Designing a minibinder against a Natrialba DUF4258 protein

The target, a DUF4258 domain-containing protein from Natrialba: MGDEQSDKIDQYEVTMSHTAKSKEFRYLKAWEIEEHIHDPNTVYYNPQRDQYLIPVYREVHNENWNHGQDEKIVIIVSIVDGGTRAIVVTQTSDHYDWSRFEKVNSLGEG

The starting binder, an 88-residue helical miniprotein: SAEFDRLIAETERLLAEVERDIAGFEDDEDHQLISIFLRNARSLRDEYRRARSEKLREDLRAELRSYLDDLRDLREHFRALRAARAAQ

A model of the two together, with the target as the first chain:
């Protein structure tokens, strides 16, 4: 039983800020960010800034380690143009108090 | 604290500088983006100013520093545009 998912988050025209793109060498590639924007596992909303936070967990390998370590990367997104465009404001490491944010079902719900 | 006051002053200075640097480039496609950053940095500064717990202050400081770095990066685009306009 492979795929029961039938609902998809609406397609967005994705715009990468220069800042988010310049961080690709350390964090997520543009194509990875776009995948998460269109199919996020978890979305949080920051009402103070009208922004969404998409946490992404990935395993990071270092040549000096015998094992991978999990890394949490946060994609910051603004939804504009009446819900049709997603601006990737930045991507960054997790430094948040997540109790500040409201868990939501999809981008654009706030 | 001295660090708190310094970060607030730095933020206010950068916001004012960015507003001046992007004046006259309202037609540039990145103007919407930097305007979003400006609005959110102001909101974050205000939230940081009101924060009372050390945990929240630490979170907001880190986030504000990240936004200021992003603003500096975006500003360089407009400074290049301004320099190009002056060379014509």
């Amino acid at each position: 039983m492979g795929d029961e998912q039938s609902d998809k988050i609406d397609q967005y025209e994705v715009t990468m800020s220069h800042t988010a793109k310049s961080k690709e060498f350390r964090y997520l590639k543009a194509w990875e960010i776009e995948e998460h924007i269109h199919d996020p596992n978890t979305v949080y909303y920051n009402p103070q800034r009208d922004q969404y936070l998409i946490p992404v967990y990935r395993e990071v390998h270092n040549e000096n380690w015998n094992h991978g370590q999990d890394e949490k990367i946060v994609i910051i997104v603004s939804i504009v143009d009446g819900g049709t465009r997603a601006i990737v404001v930045t991507q960054t490491s997790d430094h948040y108090d997540w109790s500040r944010f409201e868990k939501v079902n999809s981008l654009g719900e706030g | 604290s001295a660090e708190f006051d310094r970060l607030i002053a730095e933020t206010e200075r950068l916001l004012a500088e960015v507003e001046r640097d992007i004046a006259g480039f309202e037609d540039d496609e990145d103007h919407q983006l930097i305007s979003i950053f400006l609005r959110n940095a102001r909101s974050l500064r205000d939230e940081y100013r009101r924060a009372r717990s050390e945990k929240l202050r630490e979170d907001l400081r880190a986030e504000l520093r990240s936004y200021l770095d992003d603003l500096r990066d975006l500003r360089e685009h407009f400074r290049a545009l301004r320099a190009a306009r002056a060379a014509q």

The target site includes a helical stretch bearing H18, T19 and K23, strands displaying hydrophobic I87 and V89, and a polar region around Q48, R49 and R100. All structures and binding effects here are computed and would need confirming by experiment. Each mutant is built on, and compared with, the best design so far.

1. Does E to Y at position 47 strengthen the binder's hold on the target? Prediction: No, binding gets weaker. Neither the start nor this helix 2 mutant can be placed reliably on the target, so contacts cannot say why.

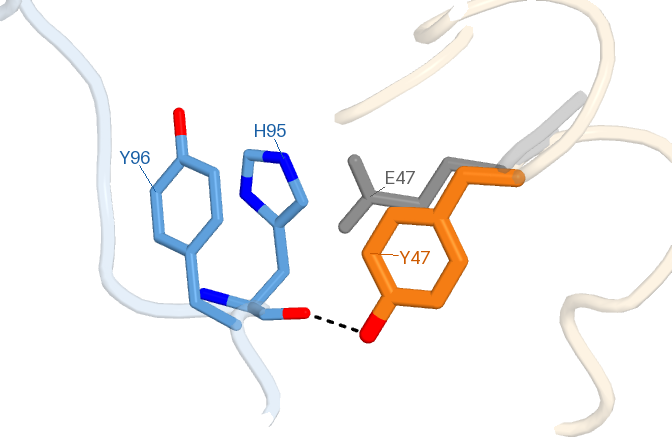
E to Y at 47 near target H95 and Y96, with the old binder laid onto the new pose (old side chain gray, new orange, target residues blue). In every panel, a dashed line is a polar contact in that particular model; the discussion ignores those that don't recur across predictions.

2. How does L to M at position 60 fare? Prediction: It fares worse. This helix 3 swap offers a more flexible hydrophobic chain, but the docking remains too uncertain to interpret.

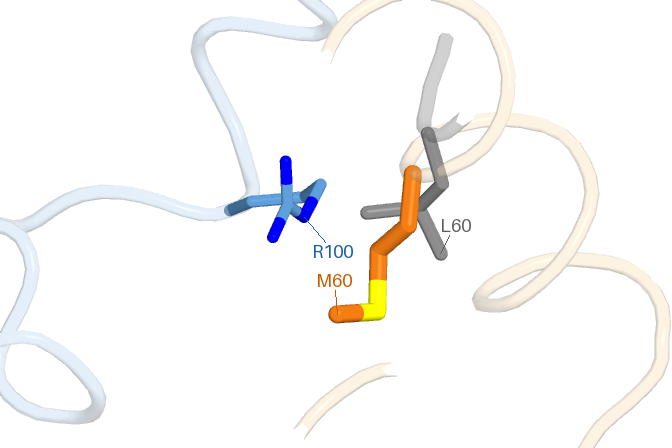
L to M at 60, with target R100.

3. Does E to Q at position 63 improve recognition of the target? Prediction: No, recognition worsens. Helix 3 loses a negative charge, again with no dependable binding geometry. The starting design stays.

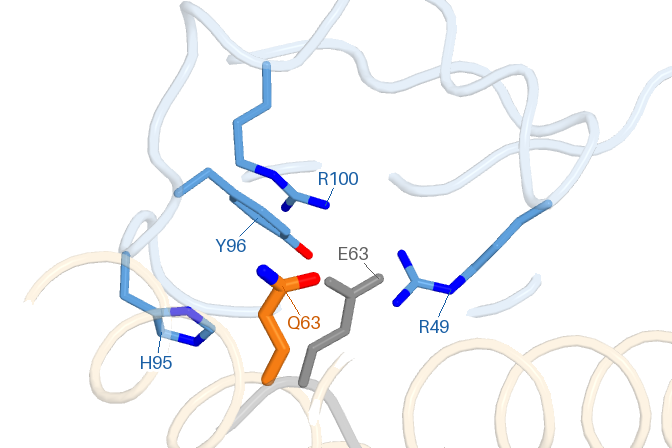
E to Q at 63, with target R49, H95, Y96 and R100.

4. What is the expected effect of L to V at position 33, F to Y at 37 and H to F at 77? Prediction: They should enhance binding, and all three are kept. A credible complex emerges: on helix 2, V33 rests against target S17 and I87, and Y37 against target V89. On helix 3, F77 meets target H18. Better nonpolar fit is plausible, though no single swap can take the credit.

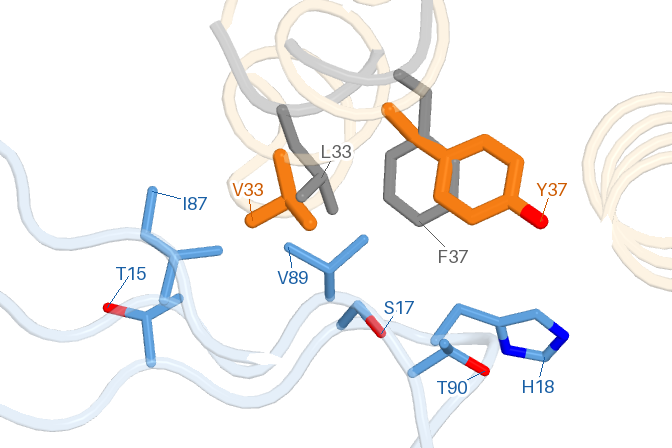
L to V at 33 and F to Y at 37, with target S17, I87 and V89.

5. Does L to V at position 44 tighten the binder's grip? Prediction: Yes, greatly, and the swap is kept. Both side chains lie against target R49, but the smaller valine may let helix 2 settle better. Binder I36 gains packing with target V89, binder S43 with target R49, and binder N40 hydrogen-bonds to target Q51. Binder V33 and Y67 let go of target I87 and Q51, respectively.

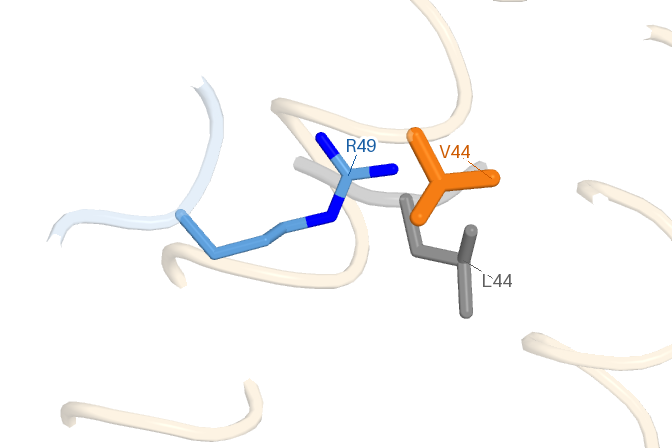
L to V at 44, with target R49.

6. How does a mutant with R to N at position 50, D to A at 59 and D to E at 70 fare? Prediction: Far worse. Position 50 loses its hydrogen bond to target Q48, and 59 its salt bridge to target R100. On helix 3, D70 engages target T19, K23 and T90, whereas the longer glutamate only grazes the first two. Any of these losses could contribute.

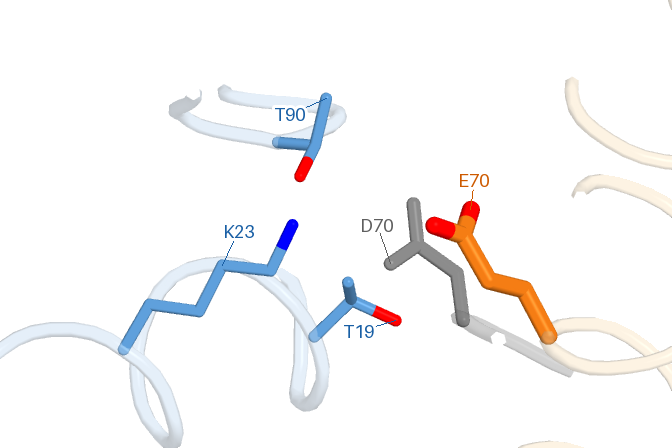
D to E at 70, with target T19, K23 and T90.

7. Does E to M at position 47 improve recognition? Prediction: No, it worsens sharply. Binder E47 lies against target Q48 and forms salt bridges with target R49 and R100. With neutral methionine there is no reliable docking, suggesting that this charge anchors the binder.

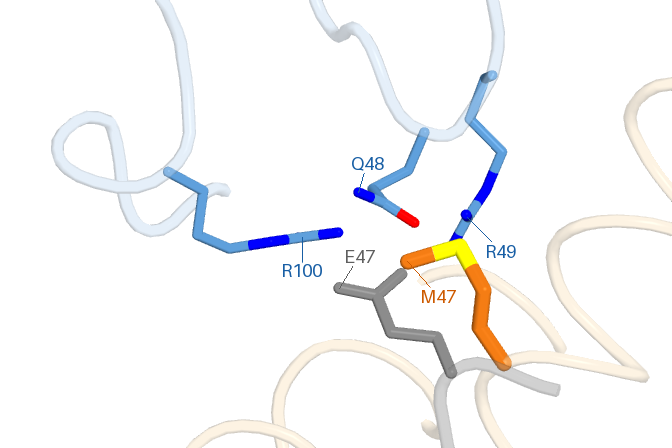
E to M at 47, laid onto the earlier design's pose, with target Q48, R49 and R100.

8. What should we expect from A to R at position 23, I to D at 36 and Y to N at 37? Prediction: Greatly diminished binding. A23, on helix 1, has no lasting target contact, but binder I36 and Y37 together cover target I87 and V89. The mutant has no trustworthy placement, perhaps because polar groups suit that greasy patch poorly.

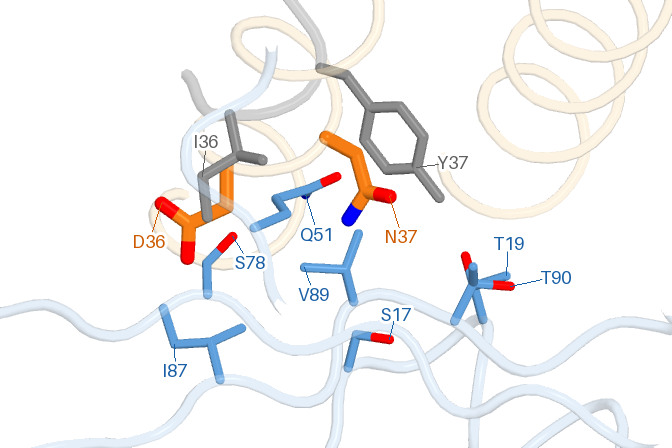
I to D at 36 and Y to N at 37, laid onto the earlier design's pose, with target I87 and V89.

9. Do E to L at position 29, D to S at 70 and F to K at 77 strengthen the hold? Prediction: No, binding gets much weaker. Position 29, on helix 2, gives up a hydrogen bond to target T15 and a salt bridge to target R85. Binder S70 lacks the charge to pair with target K23, and binder K77 leaves target H18. New hydrogen bonds elsewhere apparently cannot compensate.

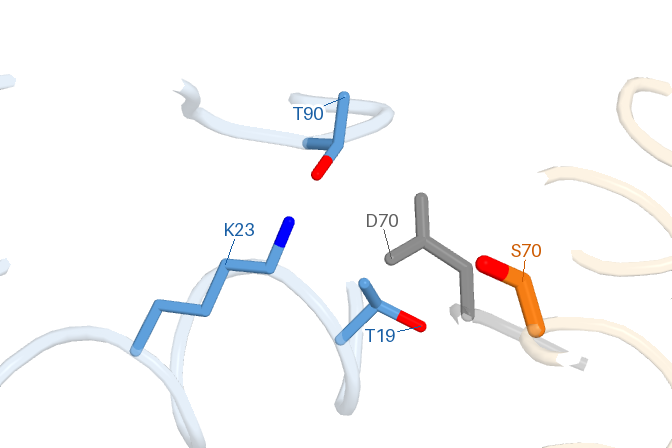
D to S at 70, with target T19, K23 and T90.

10. How does F to M at position 77 fare? Prediction: Much worse. Phenylalanine sits against target H18, while methionine finds no stable partner. Both are hydrophobic, so the flat aromatic ring probably matters.

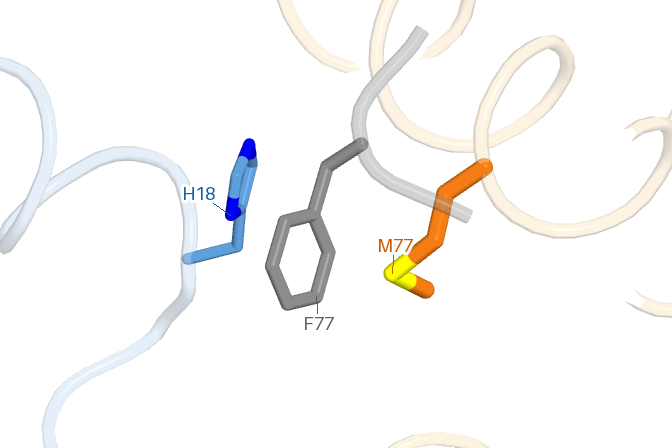
F to M at 77, with target H18.

11. Does L to R at position 38 improve recognition? Prediction: Yes, recognition improves, and the swap is kept. Neither residue at this helix 2 position holds a target contact, so the effect seems indirect. Target H18 gains a hydrogen bond from binder D30 and packing from binder F78, while losing packing from binder L74.

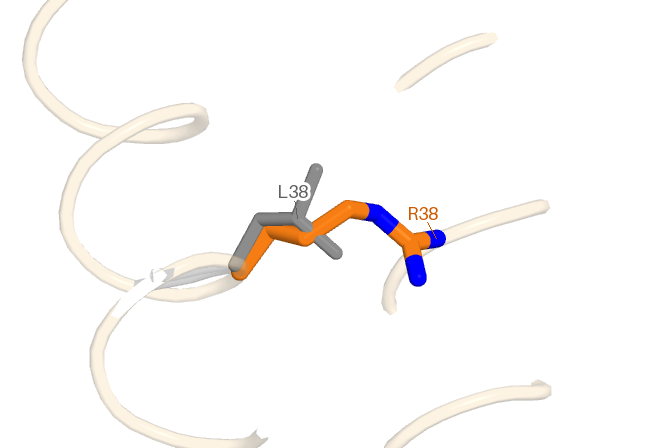
L to R at 38, with no target residue close enough to draw.

12. What is the expected effect of Y to N at position 37, E to D at 47 and L to I at 74? Prediction: Binding should fall steeply. Binder N37 only skims target V89, and binder D47 pairs with target R49 but not R100, perhaps for lack of reach. Position 74 is marginal either way. The individual effects cannot be separated.

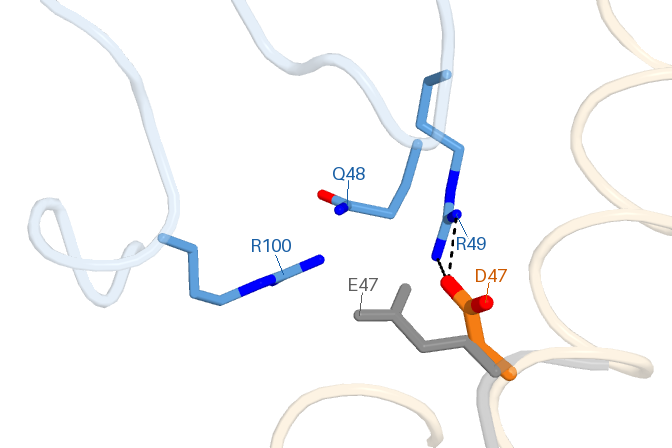
E to D at 47, with target Q48, R49 and R100.

13. Does R to K at position 50 strengthen binding? Prediction: No, it stays roughly where it is, so arginine remains. Lysine drops this helix 2 position's hydrogen bond to target Q48, while binder R39 gains one to the backbone of target R49. The lost bond looks dispensable or replaceable.

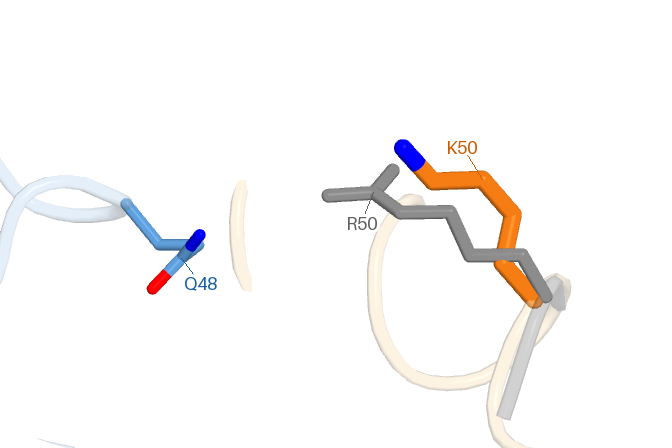
R to K at 50, with target Q48.

14. How does Y to L at position 37 fare? Prediction: About equally, and tyrosine stays. Leucine makes only glancing contact with target V89, while binder D70 adds a backbone hydrogen bond to target T19. A ring seems optional here.

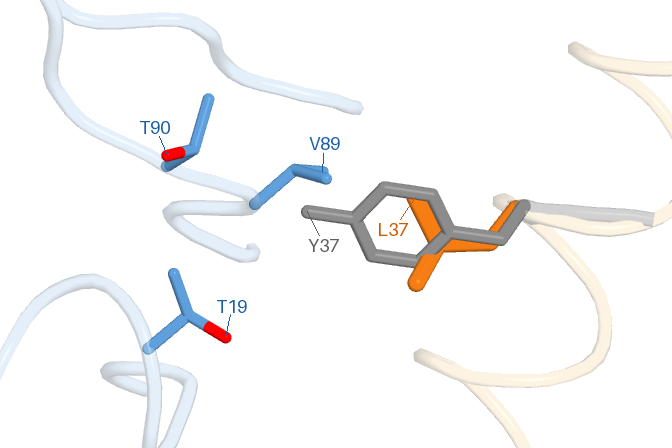
Y to L at 37, with target T19, V89 and T90.

15. Does D to V at position 73 improve recognition? Prediction: No, recognition is essentially unaffected, and the swap is dropped. Aspartate brushes target S22, and valine also brushes target H18 and T19, suggesting a peripheral spot on helix 3.

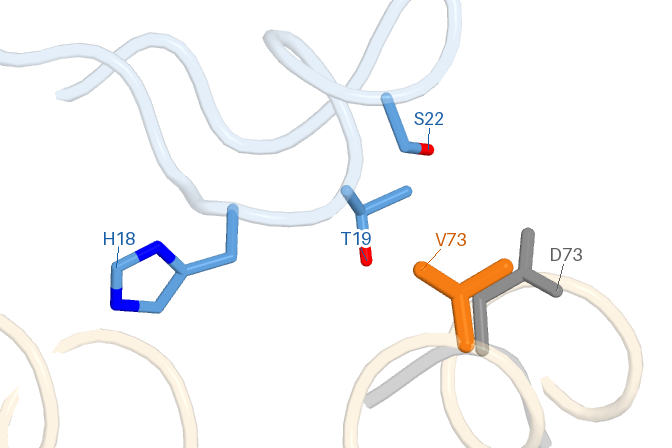
D to V at 73, with target H18, T19 and S22.

16. What should S to E at position 66 do to binding? Prediction: Little or nothing, so serine stays. From helix 3, serine hardly reaches target T92, whereas glutamate hydrogen-bonds to it and leans on target H95. The contacts don't explain why no benefit follows.

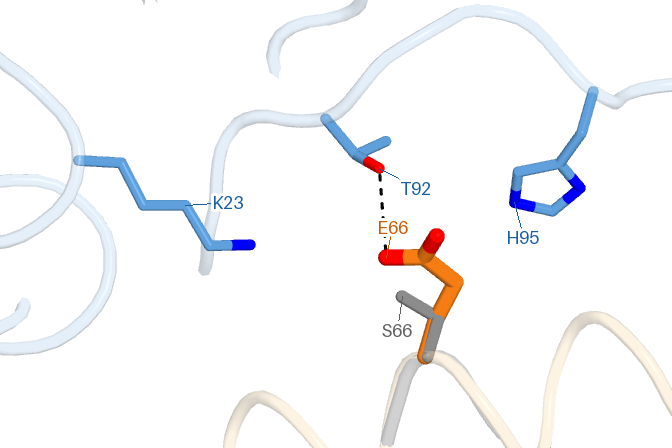
S to E at 66, with target K23, T92 and H95.

17. Does S to T at position 43 strengthen the hold? Prediction: No, binding stays about level, and serine is retained. Threonine keeps the hydrogen bond to target R49 but loses packing there and a bond to the backbone of target Q48. The shared hydroxyl may be enough on this turn of helix 2.

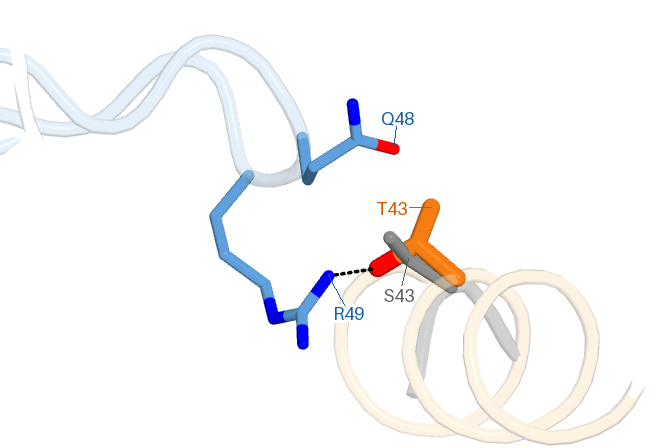
S to T at 43, with target Q48 and R49.

18. How does D to E at position 30 fare? Prediction: About the same, so aspartate stays. This helix 2 acid still hydrogen-bonds to target H18, now to its backbone. Binder F78 loses that histidine, possibly offset by new contacts from binder R39, K55 and A62.

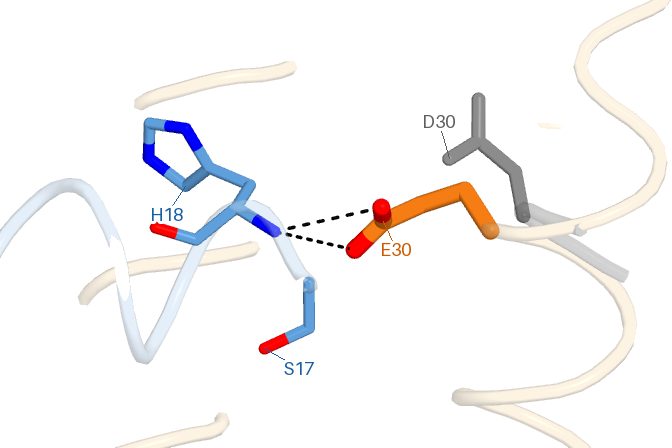
D to E at 30, with target S17 and H18.

The best design overall is mutant 11, predicted to bind far better than the start. It carries L to V at 33, F to Y at 37, L to R at 38, L to V at 44 and H to F at 77.

Its sequence: SAEFDRLIAETERLLAEVERDIAGFEDDEDHQVISIYRRNARSVRDEYRRARSEKLREDLRAELRSYLDDLRDLREFFRALRAARAAQ

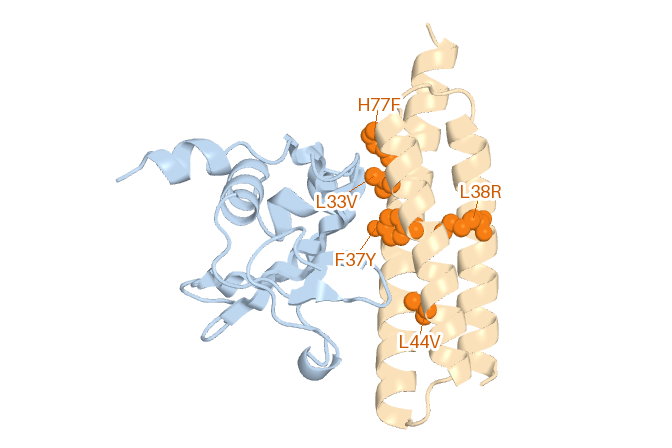
The final complex, with the target pale blue, the binder pale orange and side chains that differ from the start as orange spheres.

What does this target want? The predictions favor acids facing its basic residues: binder E47 and E63 at target R49 and R100, binder D70 at target K23, and binder E29 at target R85. The evidence is clearest for glutamate at 47, while 29 and 70 change only alongside other swaps.

They also favor nonpolar packing, with binder V33 at target S17, binder I36 and Y37 (or leucine at 37) near target V89, a compact valine at 44 against target R49, and phenylalanine at 77 against target H18. Arginine at 38 appears to help indirectly.

Binder positions 30, 43, 50, 66 and 73 tolerate the single swaps tried, without predicted gain. The predictions argue against removing the charge at 47 or the ring at 77 and, less certainly, against shortening 47, replacing aspartate at 70, or putting small polar residues at 36 and 37.